Target, a DUF1874 domain-containing protein: MSTLYLLNSPVLSDYGQWRFEGPLSTEQARELASQGFVSAIGHDAAAAFMSELLDQAVPVNRTRIQMQAGDSALVLRLNARLPEGRVLDASEMREFPFELGLLTRTA

Starting nanobody: EVQLVESGGGLVQTGDSLRLSCAASGSDLKNYSAAWFRQAPGKQRELVARVWPKGITVYADFAKVRFTISRDTAKQTVYLQMSSLRPEDTAVYYCAVFRNQEEYWGQGTQVTVSS

Here is the predicted structure of the unmutated complex.
């Protein structure tokens, strides 16, 4: 029932009560992920970058998720706008400003 | 494998404080996250607060100011300190712990807040 997801955007899967908190340090993100996670990251470069940040394998998984009360998501956010249509590779993402956030559905 | 027993619930008046305790046995809690949930009659269960092994916490909006989750791994106990209680806090409060796909739940303790 209480699952940690990995996302590359702060998507709300349903109406409800939600909290979005952060930014998290890399150490905090690694601590959360050490408890297990389900990837919902749909981009190869984002998954590769998250694998480096978390020091463990993060697969690509292009699926819609439904978070329930008690579920959280570790969210990779890019802090700058990209030119339209631009997709970053992992090395470019490493140099791009980013933050990690914690999205929790409480109800 | 992990057994959880809540205590500290009861009948209190609006404005009172209570501390709920959740004693764990069977396995060391140091690698589990711990949470309190609550469920009022006719409502769905909702998260009150969760704490991860190294202290990251999340609180529901209603709890963020008035409630504090904490844990004492030496005593294998999870706490919920509740203050400024209101009638809408009336519910059964459940302790739960999580690691990967493992989850364990207590039986719940009733908190009733009279006006």

The site spans the target's N-terminus (M1, S2), a helical patch (Q28, E31, L32, Q35), strand residues including R19, E21, T104 and T106, and loop residues such as V38 and G70. The nanobody meets it with both CDRs and framework. Numbering is sequential along each chain and follows no antibody scheme. All structures and binding outcomes here are computer predictions, with nothing measured.

Once Q101R+E103S is made in CDR3, the binder is predicted to grip the target more tightly than the starting design does. Position 101 has no stable contact before or after, and serine gives up E103's hydrogen bond to the backbone of target M1, so the contacts don't explain the gain. Both mutations carry forward.

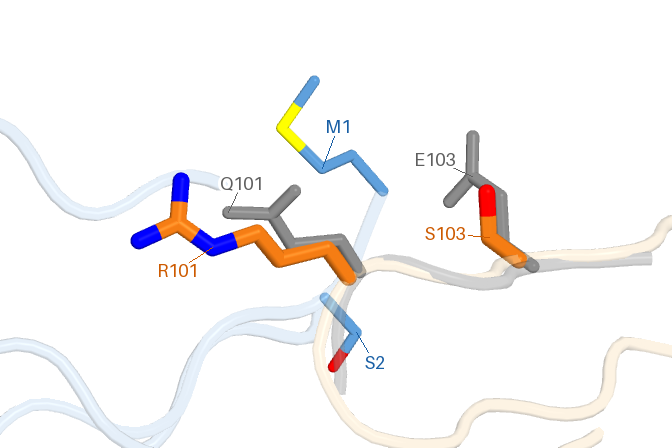
Q101R+E103S, with old side chains in gray, new ones in orange and target M1 and S2 in blue. The close-ups each come from a single predicted structure, whose polar contacts are dashed; the text goes by what most predictions agree on, which may be fewer bonds.

With R99H in CDR3, the modelled interaction is undermined. Arginine and histidine both only graze target Q35. Losing length or positive charge may matter, but no contact shows how.

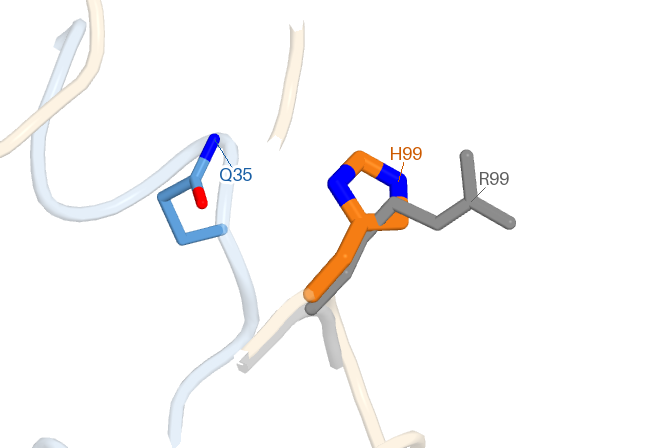
R99H beside target Q35.

As for A34P+E102R, predicted binding suffers badly. Neither A34 in CDR1 nor E102 in CDR3 has a lasting target contact, and the variant cannot be placed reliably. Proline's backbone restriction or the charge reversal could be acting indirectly.

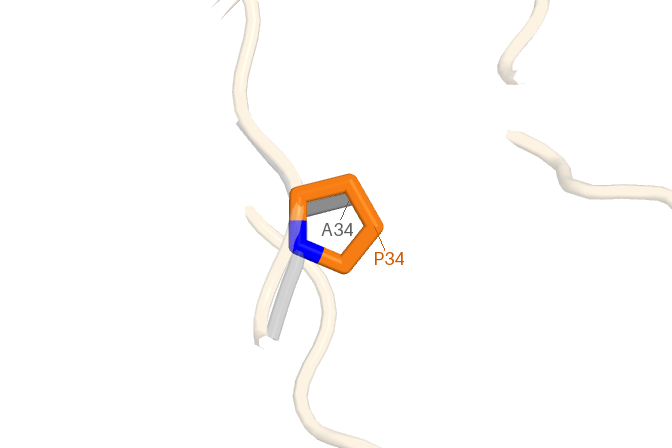
A34P, with no target residue near enough to draw.

Make K54I+Y59W in CDR2, and the binder is expected to hold far more loosely than the best design so far. K54 lies against target E31, while Y59 makes a backbone hydrogen bond to target R19. The pair removes a charge beside an acid and enlarges a ring, but with no dependable bound structure, neither change can be singled out.

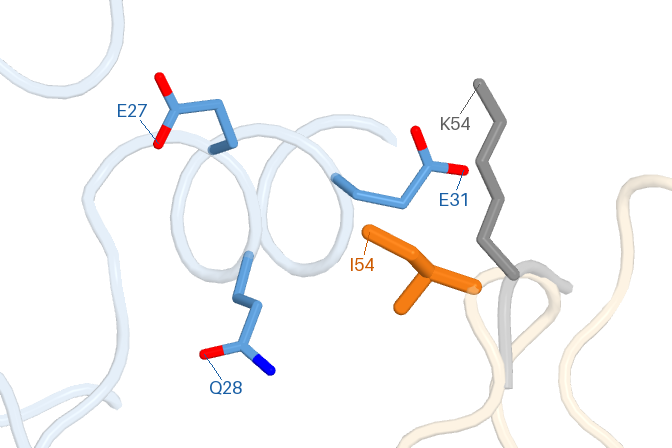
K54I with target E27, Q28 and E31.

After N31L+A34P in CDR1, the computed interaction is roughly preserved, and the pair is not kept. N31's backbone hydrogen bond to target Q35 gives way to a glancing contact, and position 34 stays off the interface. Proline is tolerated here, which suggests that the earlier A34P+E102R loss comes from E102R or from that combination.

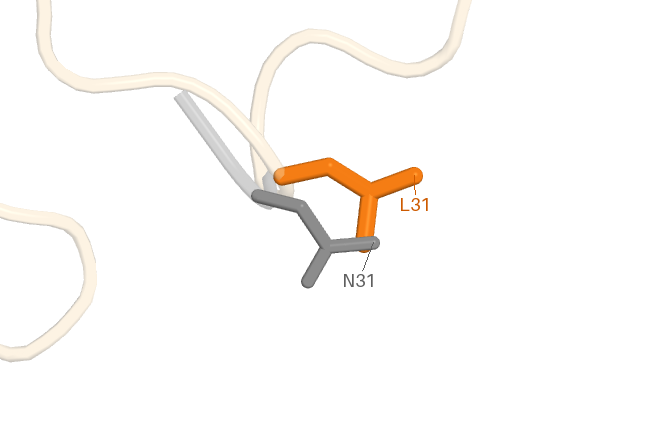
N31L, with no target residue within drawing range.

For Y32D+V58I, predicted binding falls sharply, leaving no trustworthy placement. Y32 in CDR1 only brushes target Q35, whereas V58 in CDR2 rests on target T104. Isoleucine may crowd that strand, or trading a ring for a charge may unsettle CDR1.

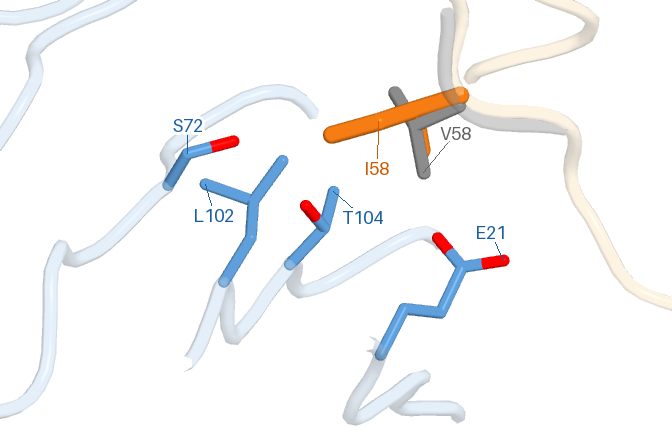
V58I overlaid on the earlier pose, with target E21, S72, L102 and T104.

With K54L+R99K, the modelled grip is looser than that of the best design so far. Leucine still leans on target E31, and position 99 still skims target Q35. Elsewhere, binder R50 gains a hydrogen bond to the backbone of target G70, but binder K64 loses its salt bridge to target E21. Poorer charge pairing is a plausible cause.

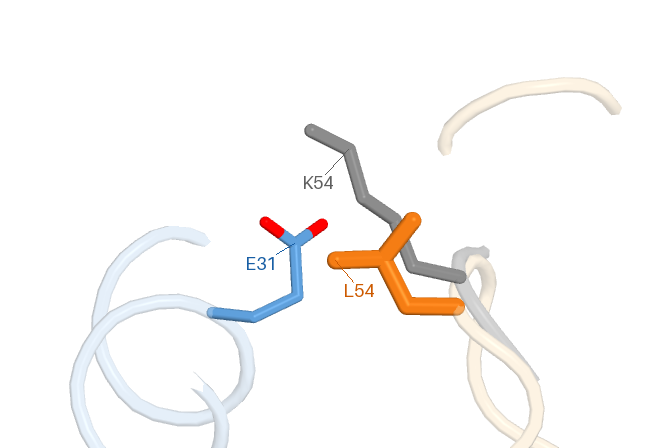
K54L against target E31.

Once Y32T is made, the predicted interaction weakens. Both side chains hardly reach target Q35, but binder N100 loses its backbone-to-backbone hydrogen bond with that residue. The ring at 32 may help hold CDR3 in position.

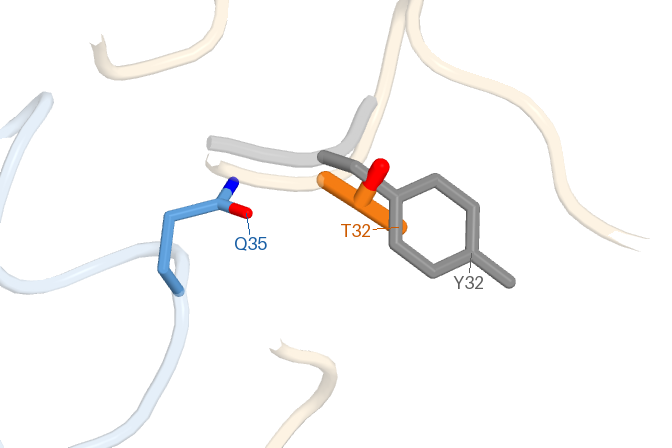
Y32T near target Q35.

In the case of R50N+V58H, computed binding suffers heavily, and no reliable complex emerges. Beforehand, R50 in CDR2 hydrogen-bonds to target S2 and V58 sits on target T104. Asparagine shortens the reach and histidine adds polar bulk, and either could be responsible.

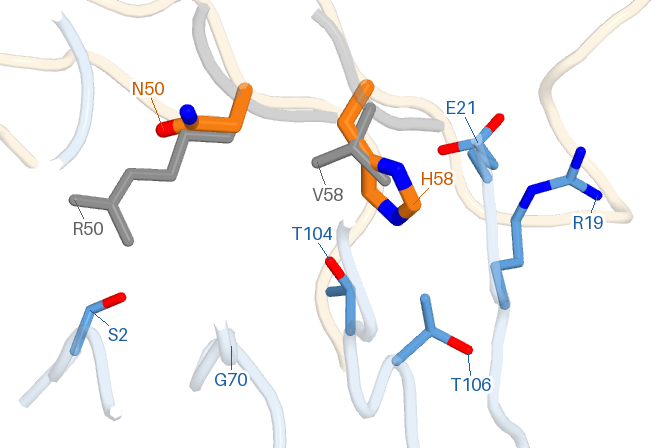
R50N+V58H overlaid on the earlier pose, with target S2, R19, E21, G70, T104 and T106.

Given Y32F, the binder is expected to grip about as tightly as the best design so far. The faint contact with target Q35 persists, and binder R50 picks up a hydrogen bond to the backbone of target G70. Set beside Y32T, this suggests that the ring matters more than the hydroxyl. Tyrosine stays.

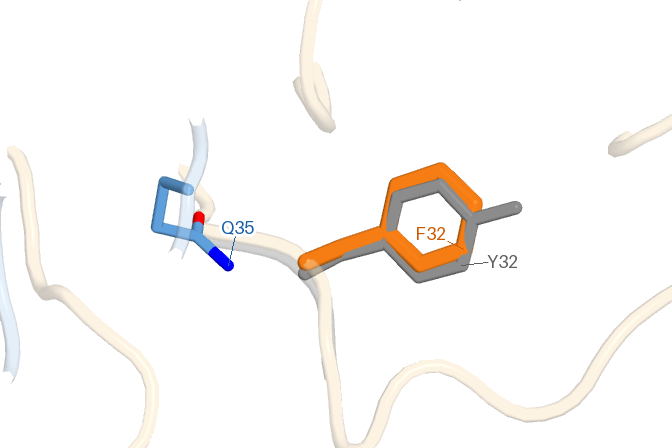
Y32F near target Q35.

Once F98N is made in CDR3, the modelled interaction is greatly strengthened. Phenylalanine simply rests against target S2, whereas asparagine keeps that contact and hydrogen-bonds to its backbone. Binder W52 also gains contact with target S72, and binder S103 with target M1. A small amide apparently suits the polar backbone of this terminus better than a hydrophobic ring. F98N carries forward.

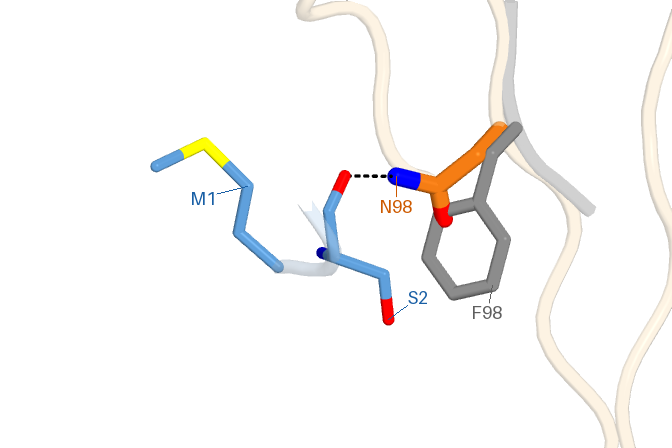
F98N beside target M1 and S2.

As for N31L alone, predicted binding is essentially unaffected. The backbone hydrogen bond to target Q35 again fades to a light touch, so it seems to contribute little. The mutation is not adopted in this trial.

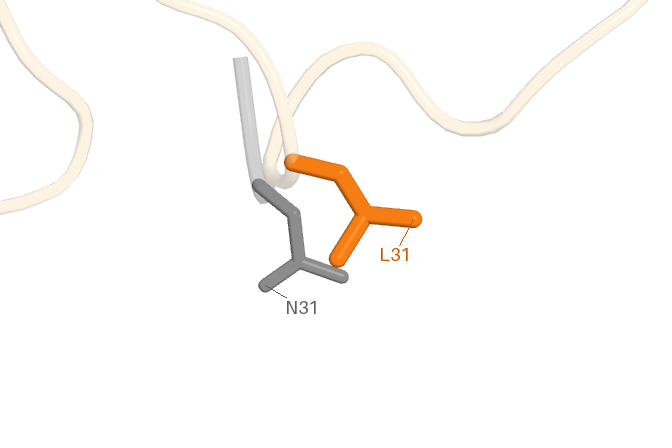
N31L, with no target residue close enough to show.

With N31L+S103E, the binder is predicted to hold more tightly than the best design so far. S103 touches only target M1, while the restored glutamate contacts target M1 and S2, hydrogen-bonding to both the side chain and backbone of the serine. This time L31 retains the backbone bond to target Q35. Binder P53 also reaches target E31, and binder R101 reaches target V38. Since N31L alone is neutral, glutamate probably drives the gain, though the two may cooperate. Both are kept.

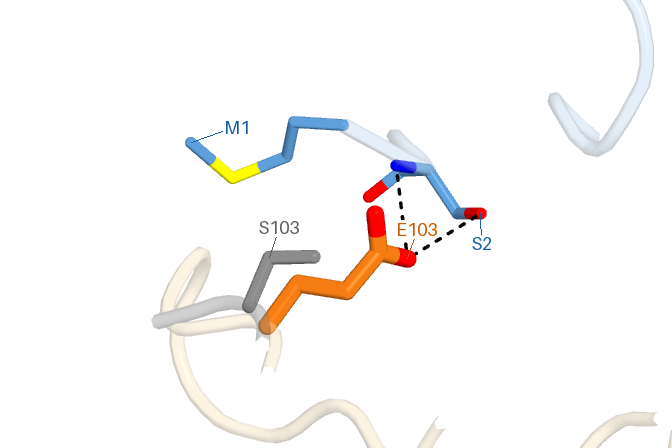
S103E beside target M1 and S2.

After R101F+E103N, the computed interaction is severely undermined, with no convincing bound arrangement. The pair replaces the arginine lying on target V38 and the glutamate bonded to target S2. Shorter, neutral asparagine may fail to reproduce those bonds, but the new ring could also be at fault.

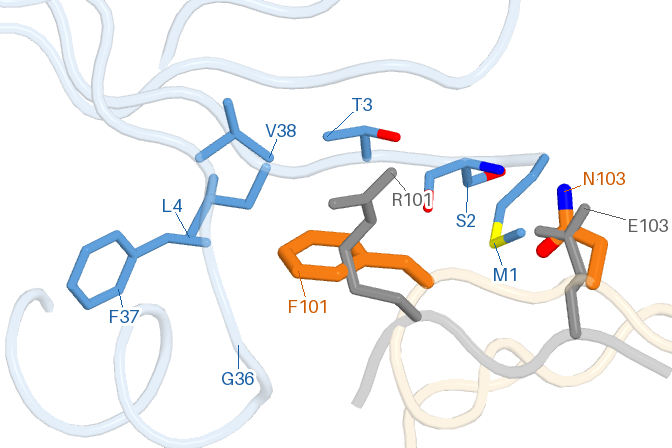
R101F+E103N overlaid on the earlier pose, with target residues including M1, S2 and V38.

For V58Y, predicted binding drops steeply, and the binder's placement becomes uncertain. Valine fits against target T104, where a tyrosine ring probably lacks room. This single mutation supports crowding as an explanation for the earlier pairs containing V58I and V58H.

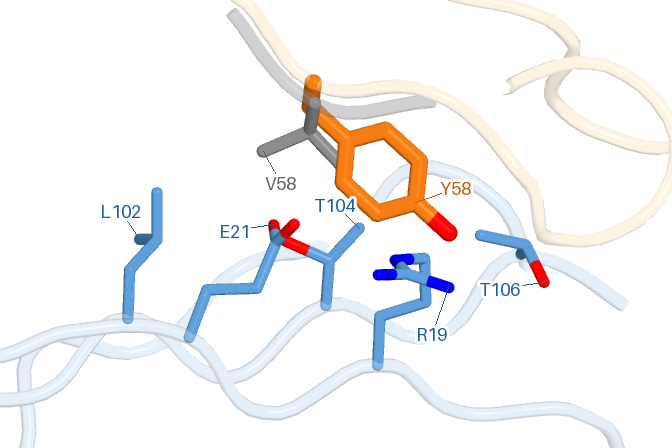
V58Y overlaid on the earlier pose, with target R19, E21, L102, T104 and T106.

Make R50T, and the expected grip is far looser than that of the best design so far. The hydrogen bond to target S2 dwindles to a marginal contact. Binder L31 loses its bond to target Q35, and binder W52 and P53 leave target L102 and E31, respectively. New contacts from binder F37 to target M1 and A69, and from W52 to target L4, don't compensate. Arginine's length may help set how the whole binder sits.

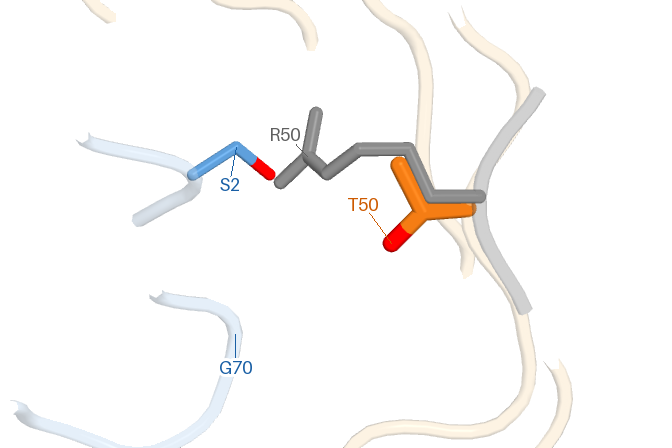
R50T with target S2 and G70.

Once R50Q+P53Q is made, the modelled interaction is much weaker. Q50 hydrogen-bonds to target S2 and the backbone of target G70, while Q53 keeps contact with target Q35 but loses target E31. As with R50T, binder W52 trades target L102 for L4 and binder L31 loses its bond. Binder E103 also lets go of the backbone of target S2. A hydrogen bond from position 50 is apparently not enough, although losing the rigid proline may share the blame.

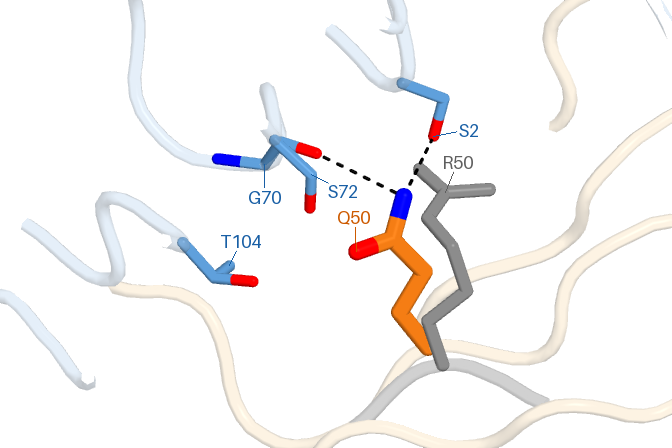
R50Q with target S2, G70, S72 and T104.

The best design overall is N31L+F98N+Q101R, with position 103 back at its original glutamate. It is predicted to bind far better than the start, through a confidently modelled interface.

Final sequence: EVQLVESGGGLVQTGDSLRLSCAASGSDLKLYSAAWFRQAPGKQRELVARVWPKGITVYADFAKVRFTISRDTAKQTVYLQMSSLRPEDTAVYYCAVNRNREEYWGQGTQVTVSS

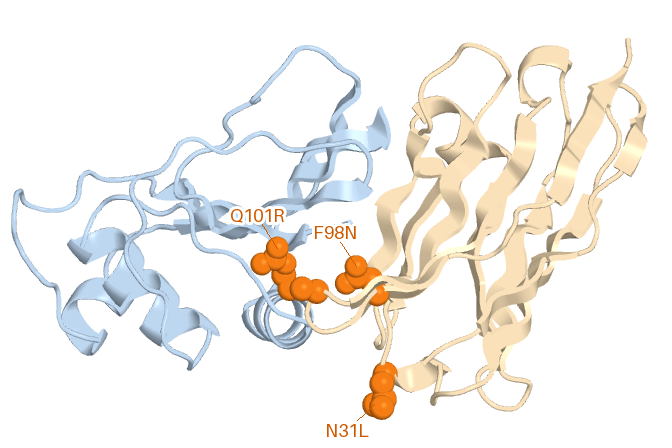
The final complex, with the target in pale blue, the binder in pale orange and the side chains changed from the start as orange spheres.

For this target, the predictions favor a binder that surrounds the N-terminus with polar side chains: a small amide at 98, glutamate at 103 and a long arginine at 50, all hydrogen-bonding to target S2. Over the strands they favor a compact valine at 58 on target T104, alongside framework L47 on target G70 and T106 and salt bridges from binder D61 and K64 to target R19 and E21. Binder W52, P53, K54 and I56 cover the helical patch, and binder N100 pairs backbones with target Q35, though many of these supporting positions are untested.

Binder position 31 accepts asparagine or leucine, and 32 does best with an aromatic ring. The predictions argue most clearly against added bulk at 58, a short side chain at 50 and phenylalanine at 98. They also disfavor histidine at 99 and, on the weaker evidence of paired mutations, a hydrophobic replacement for K54.